# Designing a minibinder for a DUF2780 protein

The target is a DUF2780 domain-containing protein from Verrucomicrobiota.

Target sequence: MKTITRLLSTLALCALTIHTAQAFDLGKYTNKANEAISGGSTGSSQLLSLGTNLLKSFQGNEQATNAAKGLIKSFNAEHDLGVFNYYDQIKAAGLKPSQVQTWNDVKNPLSAIILERNFDFKESGLSDLVSKASGALQNNDSTSASNYLGQLKDAASLTSGQQLLLQKIQSNLFPVK

Starting binder: SPEADLLEQIAIIIEILEILGADDAVEEIKKDAAEYFEEQGNPDLASFFRRRLRRFRRRRRRR

Modelled complex:
Amino acid sequence: MKTITRLLSTLALCALTIHTAQAFDLGKYTNKANEAISGGSTGSSQLLSLGTNLLKSFQGNEQATNAAKGLIKSFNAEHDLGVFNYYDQIKAAGLKPSQVQTWNDVKNPLSAIILERNFDFKESGLSDLVSKASGALQNNDSTSASNYLGQLKDAASLTSGQQLLLQKIQSNLFPVK
Amino acid sequence: SPEADLLEQIAIIIEILEILGADDAVEEIKKDAAEYFEEQGNPDLASFFRRRLRRFRRRRRRR
Repeated sequence: MKTITRLLSTLALCALTIHTAQAFDLGKYTNKANEAISGGSTGSSQLLSLGTNLLKSFQGNEQATNAAKGLIKSFNAEHDLGVFNYYDQIKAAGLKPSQVQTWNDVKNPLSAIILERNFDFKESGLSDLVSKASGALQNNDSTSASNYLGQLKDAASLTSGQQLLLQKIQSNLFPVK
Repeated sequence: SPEADLLEQIAIIIEILEILGADDAVEEIKKDAAEYFEEQGNPDLASFFRRRLRRFRRRRRRR
């Protein structure tokens, strides 16, 4: 009785699924997304998490959603200066208060990823400053981040590209109203 | 509801993968989501994901 056997197998599978209702493996799908982003970038899983938070919060605001999509795409392509153009578009998108709060929660952790992948020093003192600045950005400690980034700017011989990236990170440190 | 939250998370992940041009990953997640919702007794959602899967394959068939 093949039909009865298939029905029993289907019922057994449904019962297993019911017993593990939260067992749908979202981690498998987030790993697939992370692999698509991880064309070699530090912080790929964090970009996925932060990008998901942006898209979820920005639903219903087409201008903000399009800017967040552009941000994710530029970030993945490692067009880091271009990412900050999308920071500007998000700020101009007429965010409602909950969306402003999400943007203020996400922007500095995103900037930390950019900092870490563009400021790699052999000197332990400079490397420690980058780690401290990154940690402050990740924690949304804008005052400490400003201090460490200022120390880094004063102590390091930065390329013009690094100087511009630092300026963009610094100009976006504090909460948007 | 847990089902609505799961659907939202799947949809956002698919959207990110589409933004990034990861077409094979989109196809695989849609297939797995369709299979999951079929097993949960929700054929409408399963068909929704399968319909989008067929549209994707038509674009890739001749490219």

All structures and binding changes here are computed predictions, not measurements.

## Mutant 1

Q: Does Gln9Tyr + Ile16Val + Ile19Trp push predicted affinity up or down?

A: Down, so the template, the best design so far, stays. In the binder's first helix, Gln9 touches target Leu26, Ile16 meets target Leu48, Thr52, Leu55 and Ile72, and Ile19 lies against target Lys69 and Lys73. The mutant has no reliable pose; valine may underfill its site, or tryptophan crowd its own.

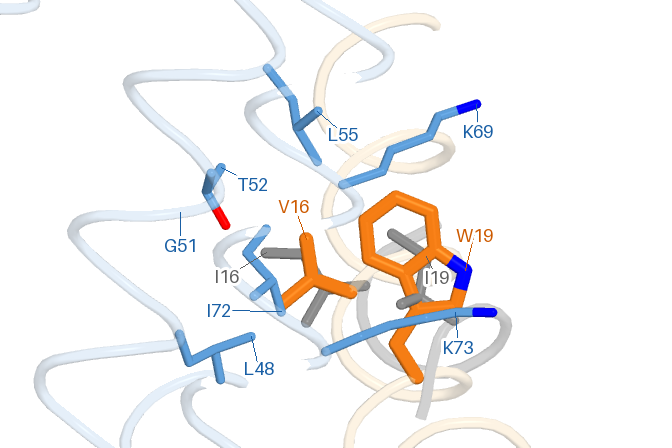
Ile16Val and Ile19Trp near target Leu55, Lys69 and Ile72, with old side chains gray, new ones orange and target residues blue. Throughout, dashed lines are the polar contacts of just the one model drawn; only those that persist from model to model count as bonds in the text.

## Mutant 2

Q: Is Ile13Phe bad news for predicted binding?

A: Neither good nor bad. First-helix Ile13 only grazes target Tyr29, Thr30 and Ala33. The larger ring reaches target Leu26 as the binder shifts, without evident benefit.

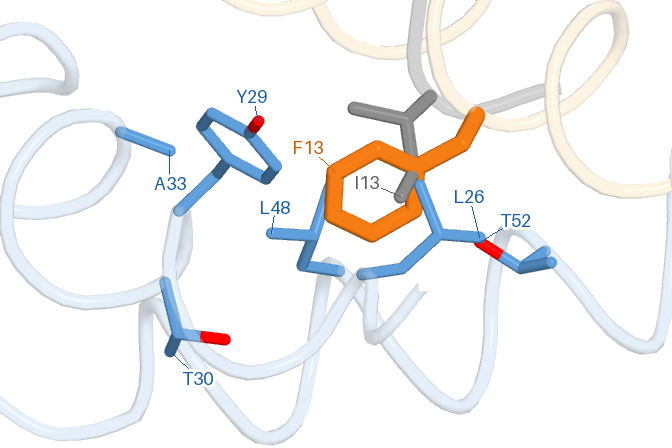
Ile13Phe near target Leu26, Tyr29, Thr30 and Ala33.

## Mutant 3

Q: Could Glu39Gln boost predicted binding?

A: No, it likely stays level. Although the pose shifts, neither side chain at this second-helix position holds a target contact, so the charge probably matters little.

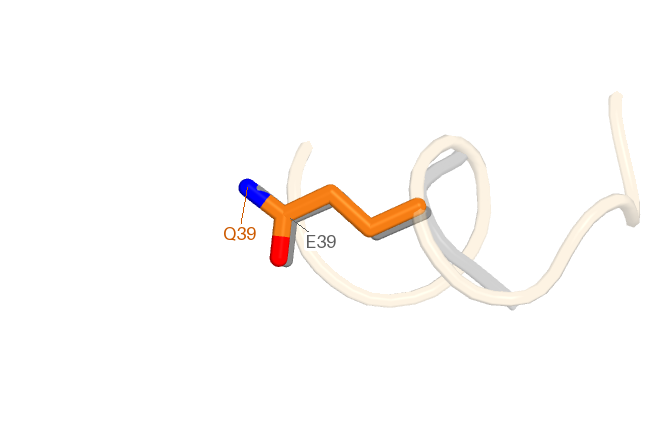
Glu39Gln, with the old binder laid onto the new pose and no target residue close enough to draw.

## Mutant 4

Q: Which way does Leu17Asp + Glu28Gln + Tyr36Trp move predicted affinity?

A: Down, with no dependable pose. First-helix Leu17 rests on target Ala33; in the second helix, Glu28 pairs with target Lys32 and Tyr36 meets target Phe24. Putting aspartate against a nonpolar surface is a plausible cost, though no swap is isolated.

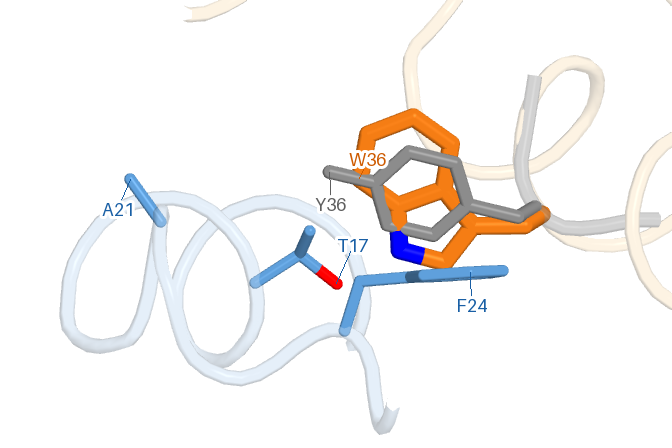
Tyr36Trp near target Thr17, Ala21 and Phe24, with the mutant laid onto the template's pose.

## Mutant 5

Q: Does Glu8Asp + Gln9Lys + Leu17Val spell trouble for predicted binding?

A: Yes, and the pose becomes uncertain. The template's first-helix Glu8, Gln9 and Leu17 touch target Lys56, Leu26 and Ala33, respectively. The new lysine might repel target Lys56, while aspartate and valine shorten the reach and favor helices less.

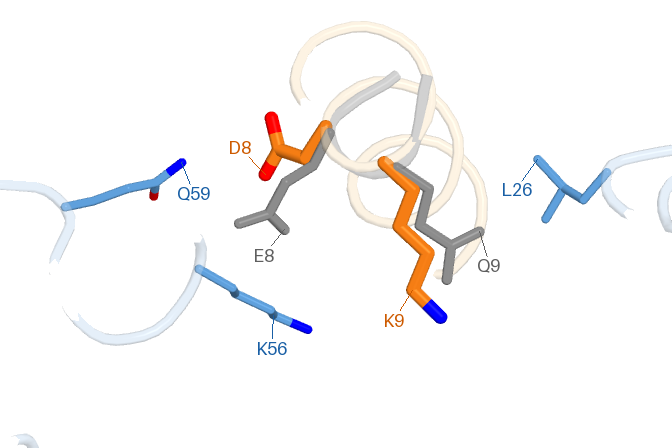
Gln9Lys and Glu8Asp near target Leu26, Lys56 and Gln59, with the mutant laid onto the template's pose.

## Mutant 6

Q: Could Ile12Phe + Ile16Asn + Ala33Ile strengthen predicted binding?

A: No, it likely holds steady. In a shifted pose, first-helix Phe12 trades target Thr52 for Gln59, and second-helix Ile33 reaches target Phe24 and Tyr29. Binder Asn16 hydrogen-bonds to target Thr52 and the Leu48 backbone, perhaps offsetting the cost of a polar group among nonpolar neighbors.

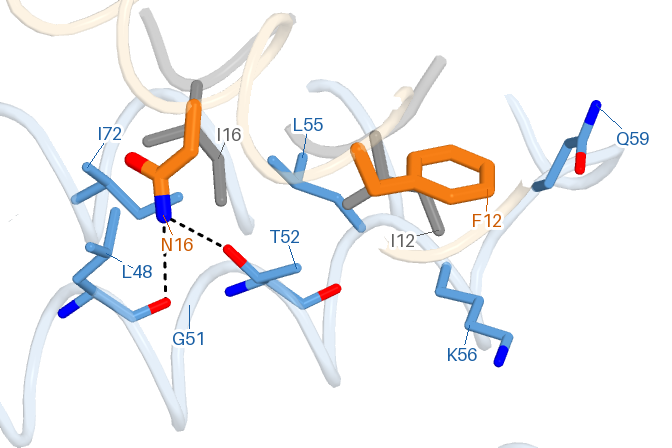
Ile16Asn and Ile12Phe near target Leu48, Thr52, Leu55 and Gln59.

## Mutant 7

Q: Does Pro2Tyr + Ile19Leu + Gln40Ala raise or lower predicted affinity?

A: Neither, it seems. Binder Leu19, similar in size to isoleucine, keeps target Lys69 and Lys73 and adds Ile72. Binder positions 2 and 40, in the first and second helices, have little or no target contact either way.

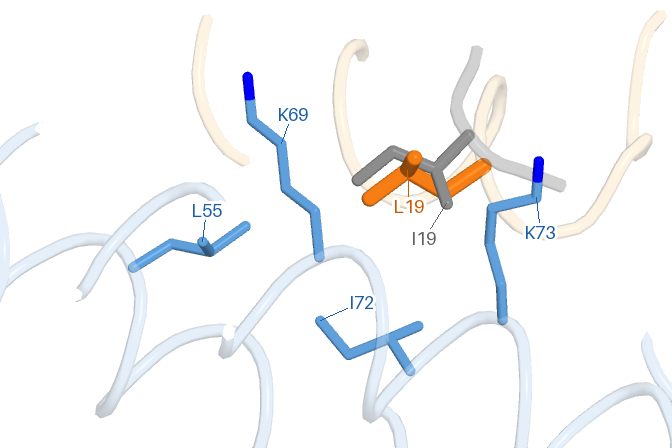
Ile19Leu near target Lys69, Ile72 and Lys73.

## Mutant 8

Q: Is Glu28Met a setback for predicted binding?

A: No, nor an advance. Binder Glu28 forms a salt bridge with target Lys32, while methionine finds no lasting partner. That bridge appears dispensable here.

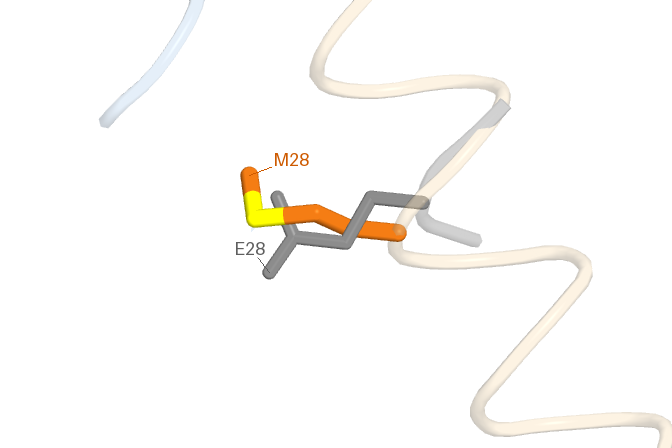
Glu28Met, with the old binder laid onto the new pose and no target residue within drawing range.

## Mutant 9

Q: Could Tyr36Trp alone boost predicted binding?

A: No, it likely stays level. The larger ring keeps target Phe24 and adds Thr20 and Ala21, to no clear advantage. This suggests that mutant 4 suffers from its other swaps or their combination.

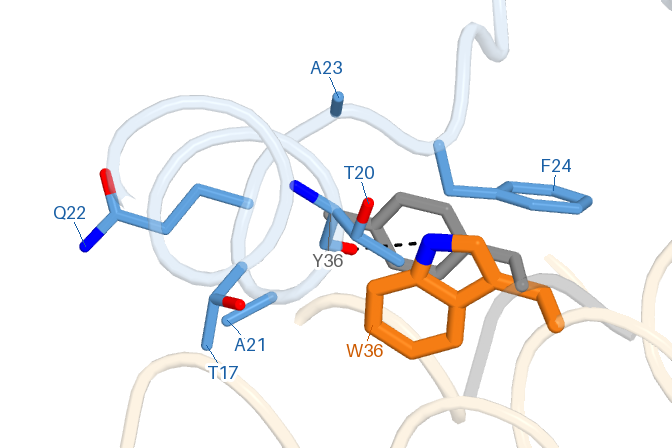
Tyr36Trp near target Thr20, Ala21 and Phe24.

## Mutant 10

Q: Does Gln9Leu + Glu28Gln + Gln40His send predicted affinity up or down?

A: Neither direction, apparently. Binder Leu9 keeps target Leu26, Gln28 touches target Lys32 without the salt bridge, and His40 loses a faint contact with target Thr17. With Glu28Gln tolerated here, Leu17Asp becomes the main suspect in mutant 4.

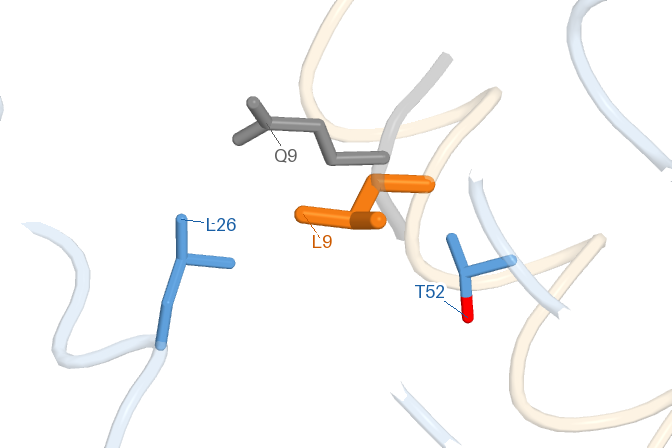
Gln9Leu near target Leu26 and Thr52.

## Mutant 11

Q: Is Glu8Val bad news for predicted binding?

A: No, it is good news, and this becomes the template. Valine only brushes target Lys56, which glutamate lay against. Elsewhere, binder Ile13 gains target Thr30, Leu17 gains target Lys32, and Glu28 makes a backbone hydrogen bond with target Tyr29. The benefit may therefore be indirect.

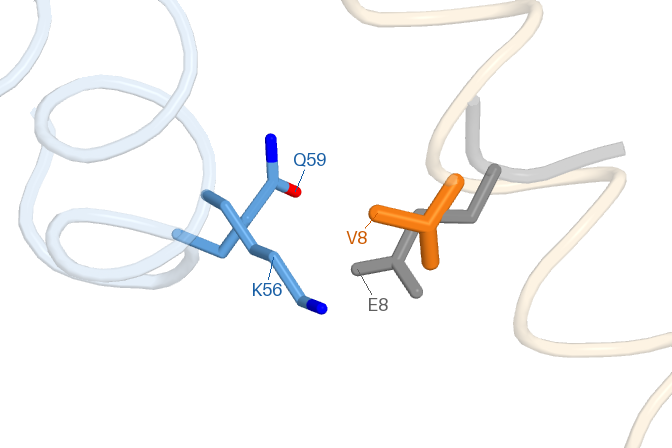
Glu8Val near target Lys56 and Gln59.

## Mutant 12

Q: Could Ile12Thr + Ile16Phe + Ala25Asp enhance predicted binding?

A: Yes, it likely does, and all three carry forward. Binder Phe16 keeps target Leu48, Thr52 and Leu55 and adds Ile37, Leu47, Gly51 and Ile72, apparently filling a largely nonpolar pocket. The smaller Thr12 lets go of target Lys56, while second-helix Asp25 turns a marginal contact with target Lys32 into a salt bridge. Their shares cannot be separated.

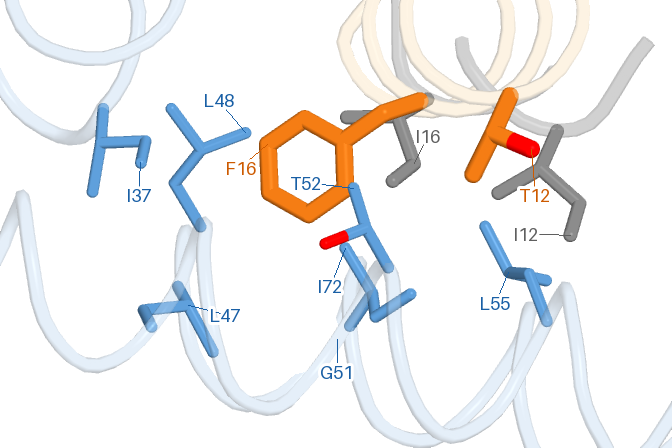
Ile16Phe and Ile12Thr near target Ile37, Leu48, Thr52, Leu55 and Ile72.

## Mutant 13

Q: Which way does Ile29Thr + Gly41Phe + Asp44Tyr push predicted affinity?

A: Far down, leaving no trustworthy pose. Second-helix Ile29 sits against target Phe24 and Tyr29, rings that threonine probably suits less well. Binder Gly41, in a loop, and Asp44, in the third helix, hold no target contacts, but bulky replacements could disturb the fold.

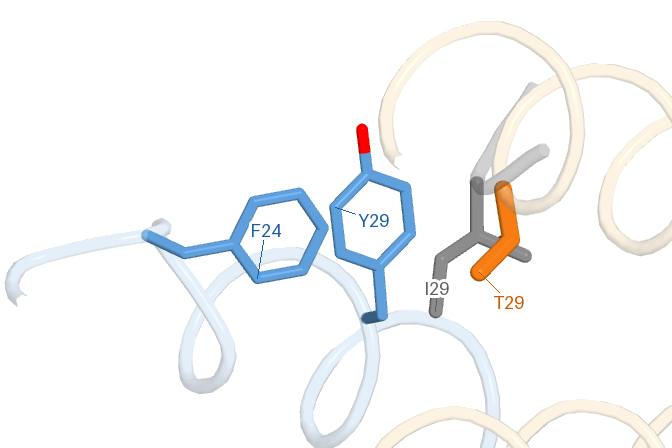
Ile29Thr near target Phe24 and Tyr29.

## Mutant 14

Q: Does Glu3Ser + Phe16His + Glu28Pro hurt predicted binding?

A: Yes, severely, and no convincing pose emerges. Histidine brings polarity to the pocket that binder Phe16 fills, perhaps without Asn16's compensating hydrogen bonds. Proline removes binder Glu28's salt bridges to target Lys28 and Lys32 and may distort the second helix. First-helix Glu3 has no steady partner to lose.

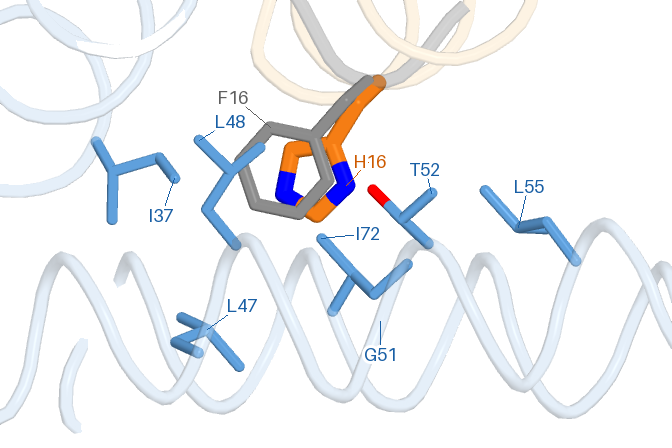
Phe16His near target Ile37, Leu48, Leu55 and Ile72.

## Mutant 15

Q: Could Gln9Glu + Glu15Leu + Asp25Asn lift predicted binding?

A: No, it likely stays level. Binder Glu9 gains a salt bridge to target Lys56, but first-helix Leu15 and second-helix Asn25 give up those to target Lys69 and Lys32. The gain and losses may cancel.

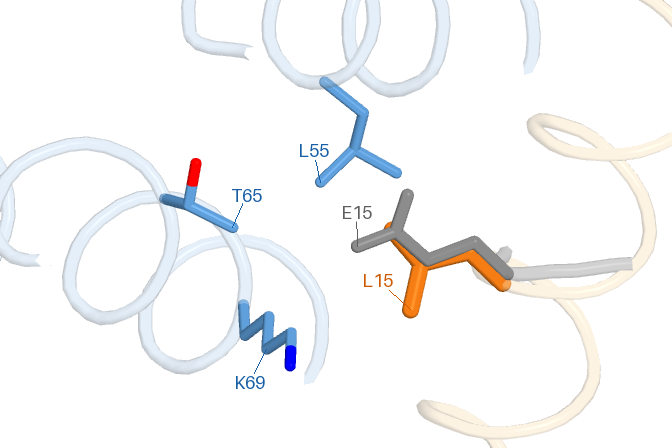
Glu15Leu near target Leu55, Thr65 and Lys69.

## Mutant 16

Q: Does Ile29Thr + Tyr36Phe + Leu45Lys move predicted affinity up or down?

A: Down. Binder Thr29 keeps target Tyr29 but loses Phe24, which binder Asp32 also releases. Binder Phe36 retains target Phe24 and adds Ala23, while third-helix position 45 stays off the interface. Ile29Thr, shared with mutant 13, is suspect, though never tested alone.

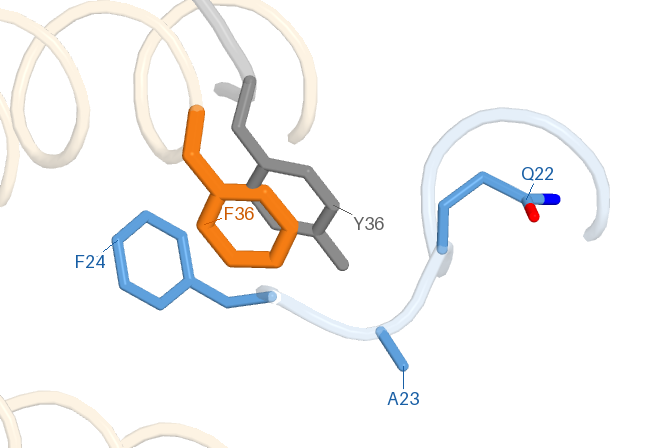
Tyr36Phe near target Gln22, Ala23 and Phe24.

## Mutant 17

Q: Is Ile13Phe + Leu17Phe + Ile19Ala bad news for predicted binding?

A: No, it is very good news, and this is the new template. Binder Phe13 extends from target Tyr29 to Leu26, Thr30 and Ala33, and Phe17 adds target Tyr29 and Lys32 to Ala33. Binder Ala19 releases target Leu55 and Lys73, while binder Glu18 takes over Glu15's salt bridge to target Lys69. Since Ile13Phe alone is neutral on the starting design, the gain probably depends on other swaps, perhaps through both rings covering one target helix.

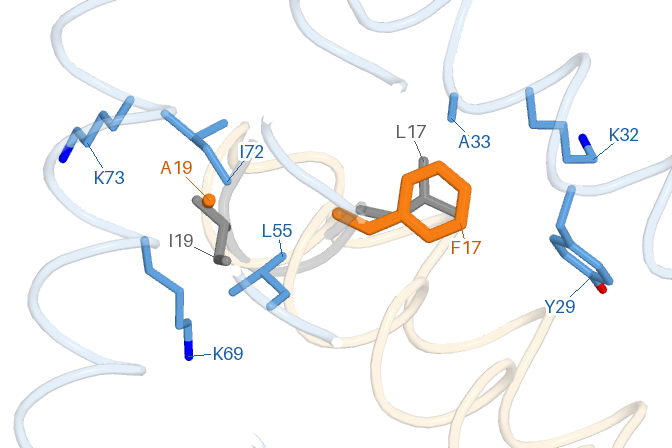
Ile19Ala and Leu17Phe near target Tyr29, Lys32, Ala33, Lys69 and Ile72.

## Mutant 18

Q: Could Gln9Glu + Glu39Arg + Phe48Asp boost predicted binding?

A: Yes, it likely does, and all three are kept. Binder Glu9 retains target Leu26 and forms a salt bridge with Lys56, this time without mutant 15's accompanying losses. That may explain the gain, but Arg39, which skims target Gln22, and third-helix Asp48, away from the interface, could also contribute.

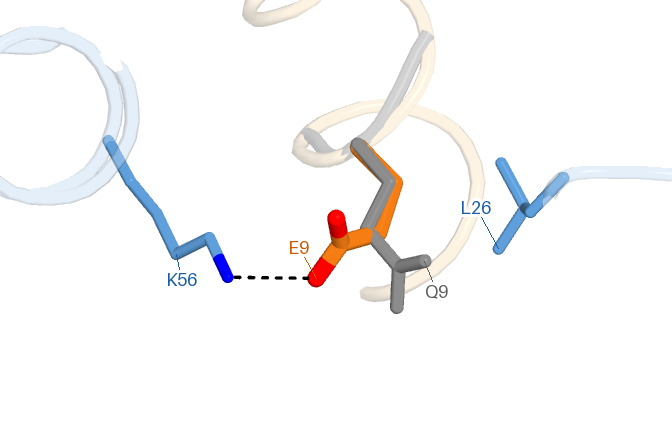
Gln9Glu near target Leu26 and Lys56.

## What this target wants

Mutant 18 is the best design overall, predicted to bind far better than the start, with a confidently modelled interface.

Final binder: SPEADLLVEIATFIEFFEALGADDDVEEIKKDAAEYFERQGNPDLASDFRRRLRRFRRRRRRR

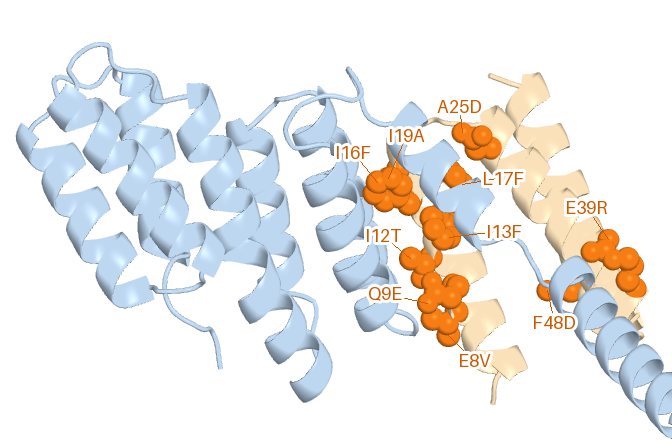
The final complex, with the target pale blue, the binder pale orange and side chains that differ from the start as orange spheres.

The predictions favor an aromatic core on the binder's first helix: Phe16 among target Ile37, Leu48, Leu55 and Ile72, with Phe13 and Phe17 over target Tyr29 and Ala33. Smaller side chains at binder positions 8, 12 and 19 accompany the gains, though only Val8 is tested alone. Binder Leu6, Ile10, Ile29 and Tyr36 supply nonpolar cover for target Phe24, and binder Leu20 meets target Ile37 and Ile72.

Around this core, the models favor acids facing the target's lysines: binder Glu9 for Lys56, Glu18 for Lys69, Asp25 and Glu28 for Lys32, and Asp32 for Lys28. Not every bridge appears essential.

The predictions argue against lysine at binder position 9, valine or histidine at 16, aspartate or valine at 17, tryptophan at 19, proline at 28 and threonine at 29. Each occurs only alongside other swaps, so these warnings are inferences.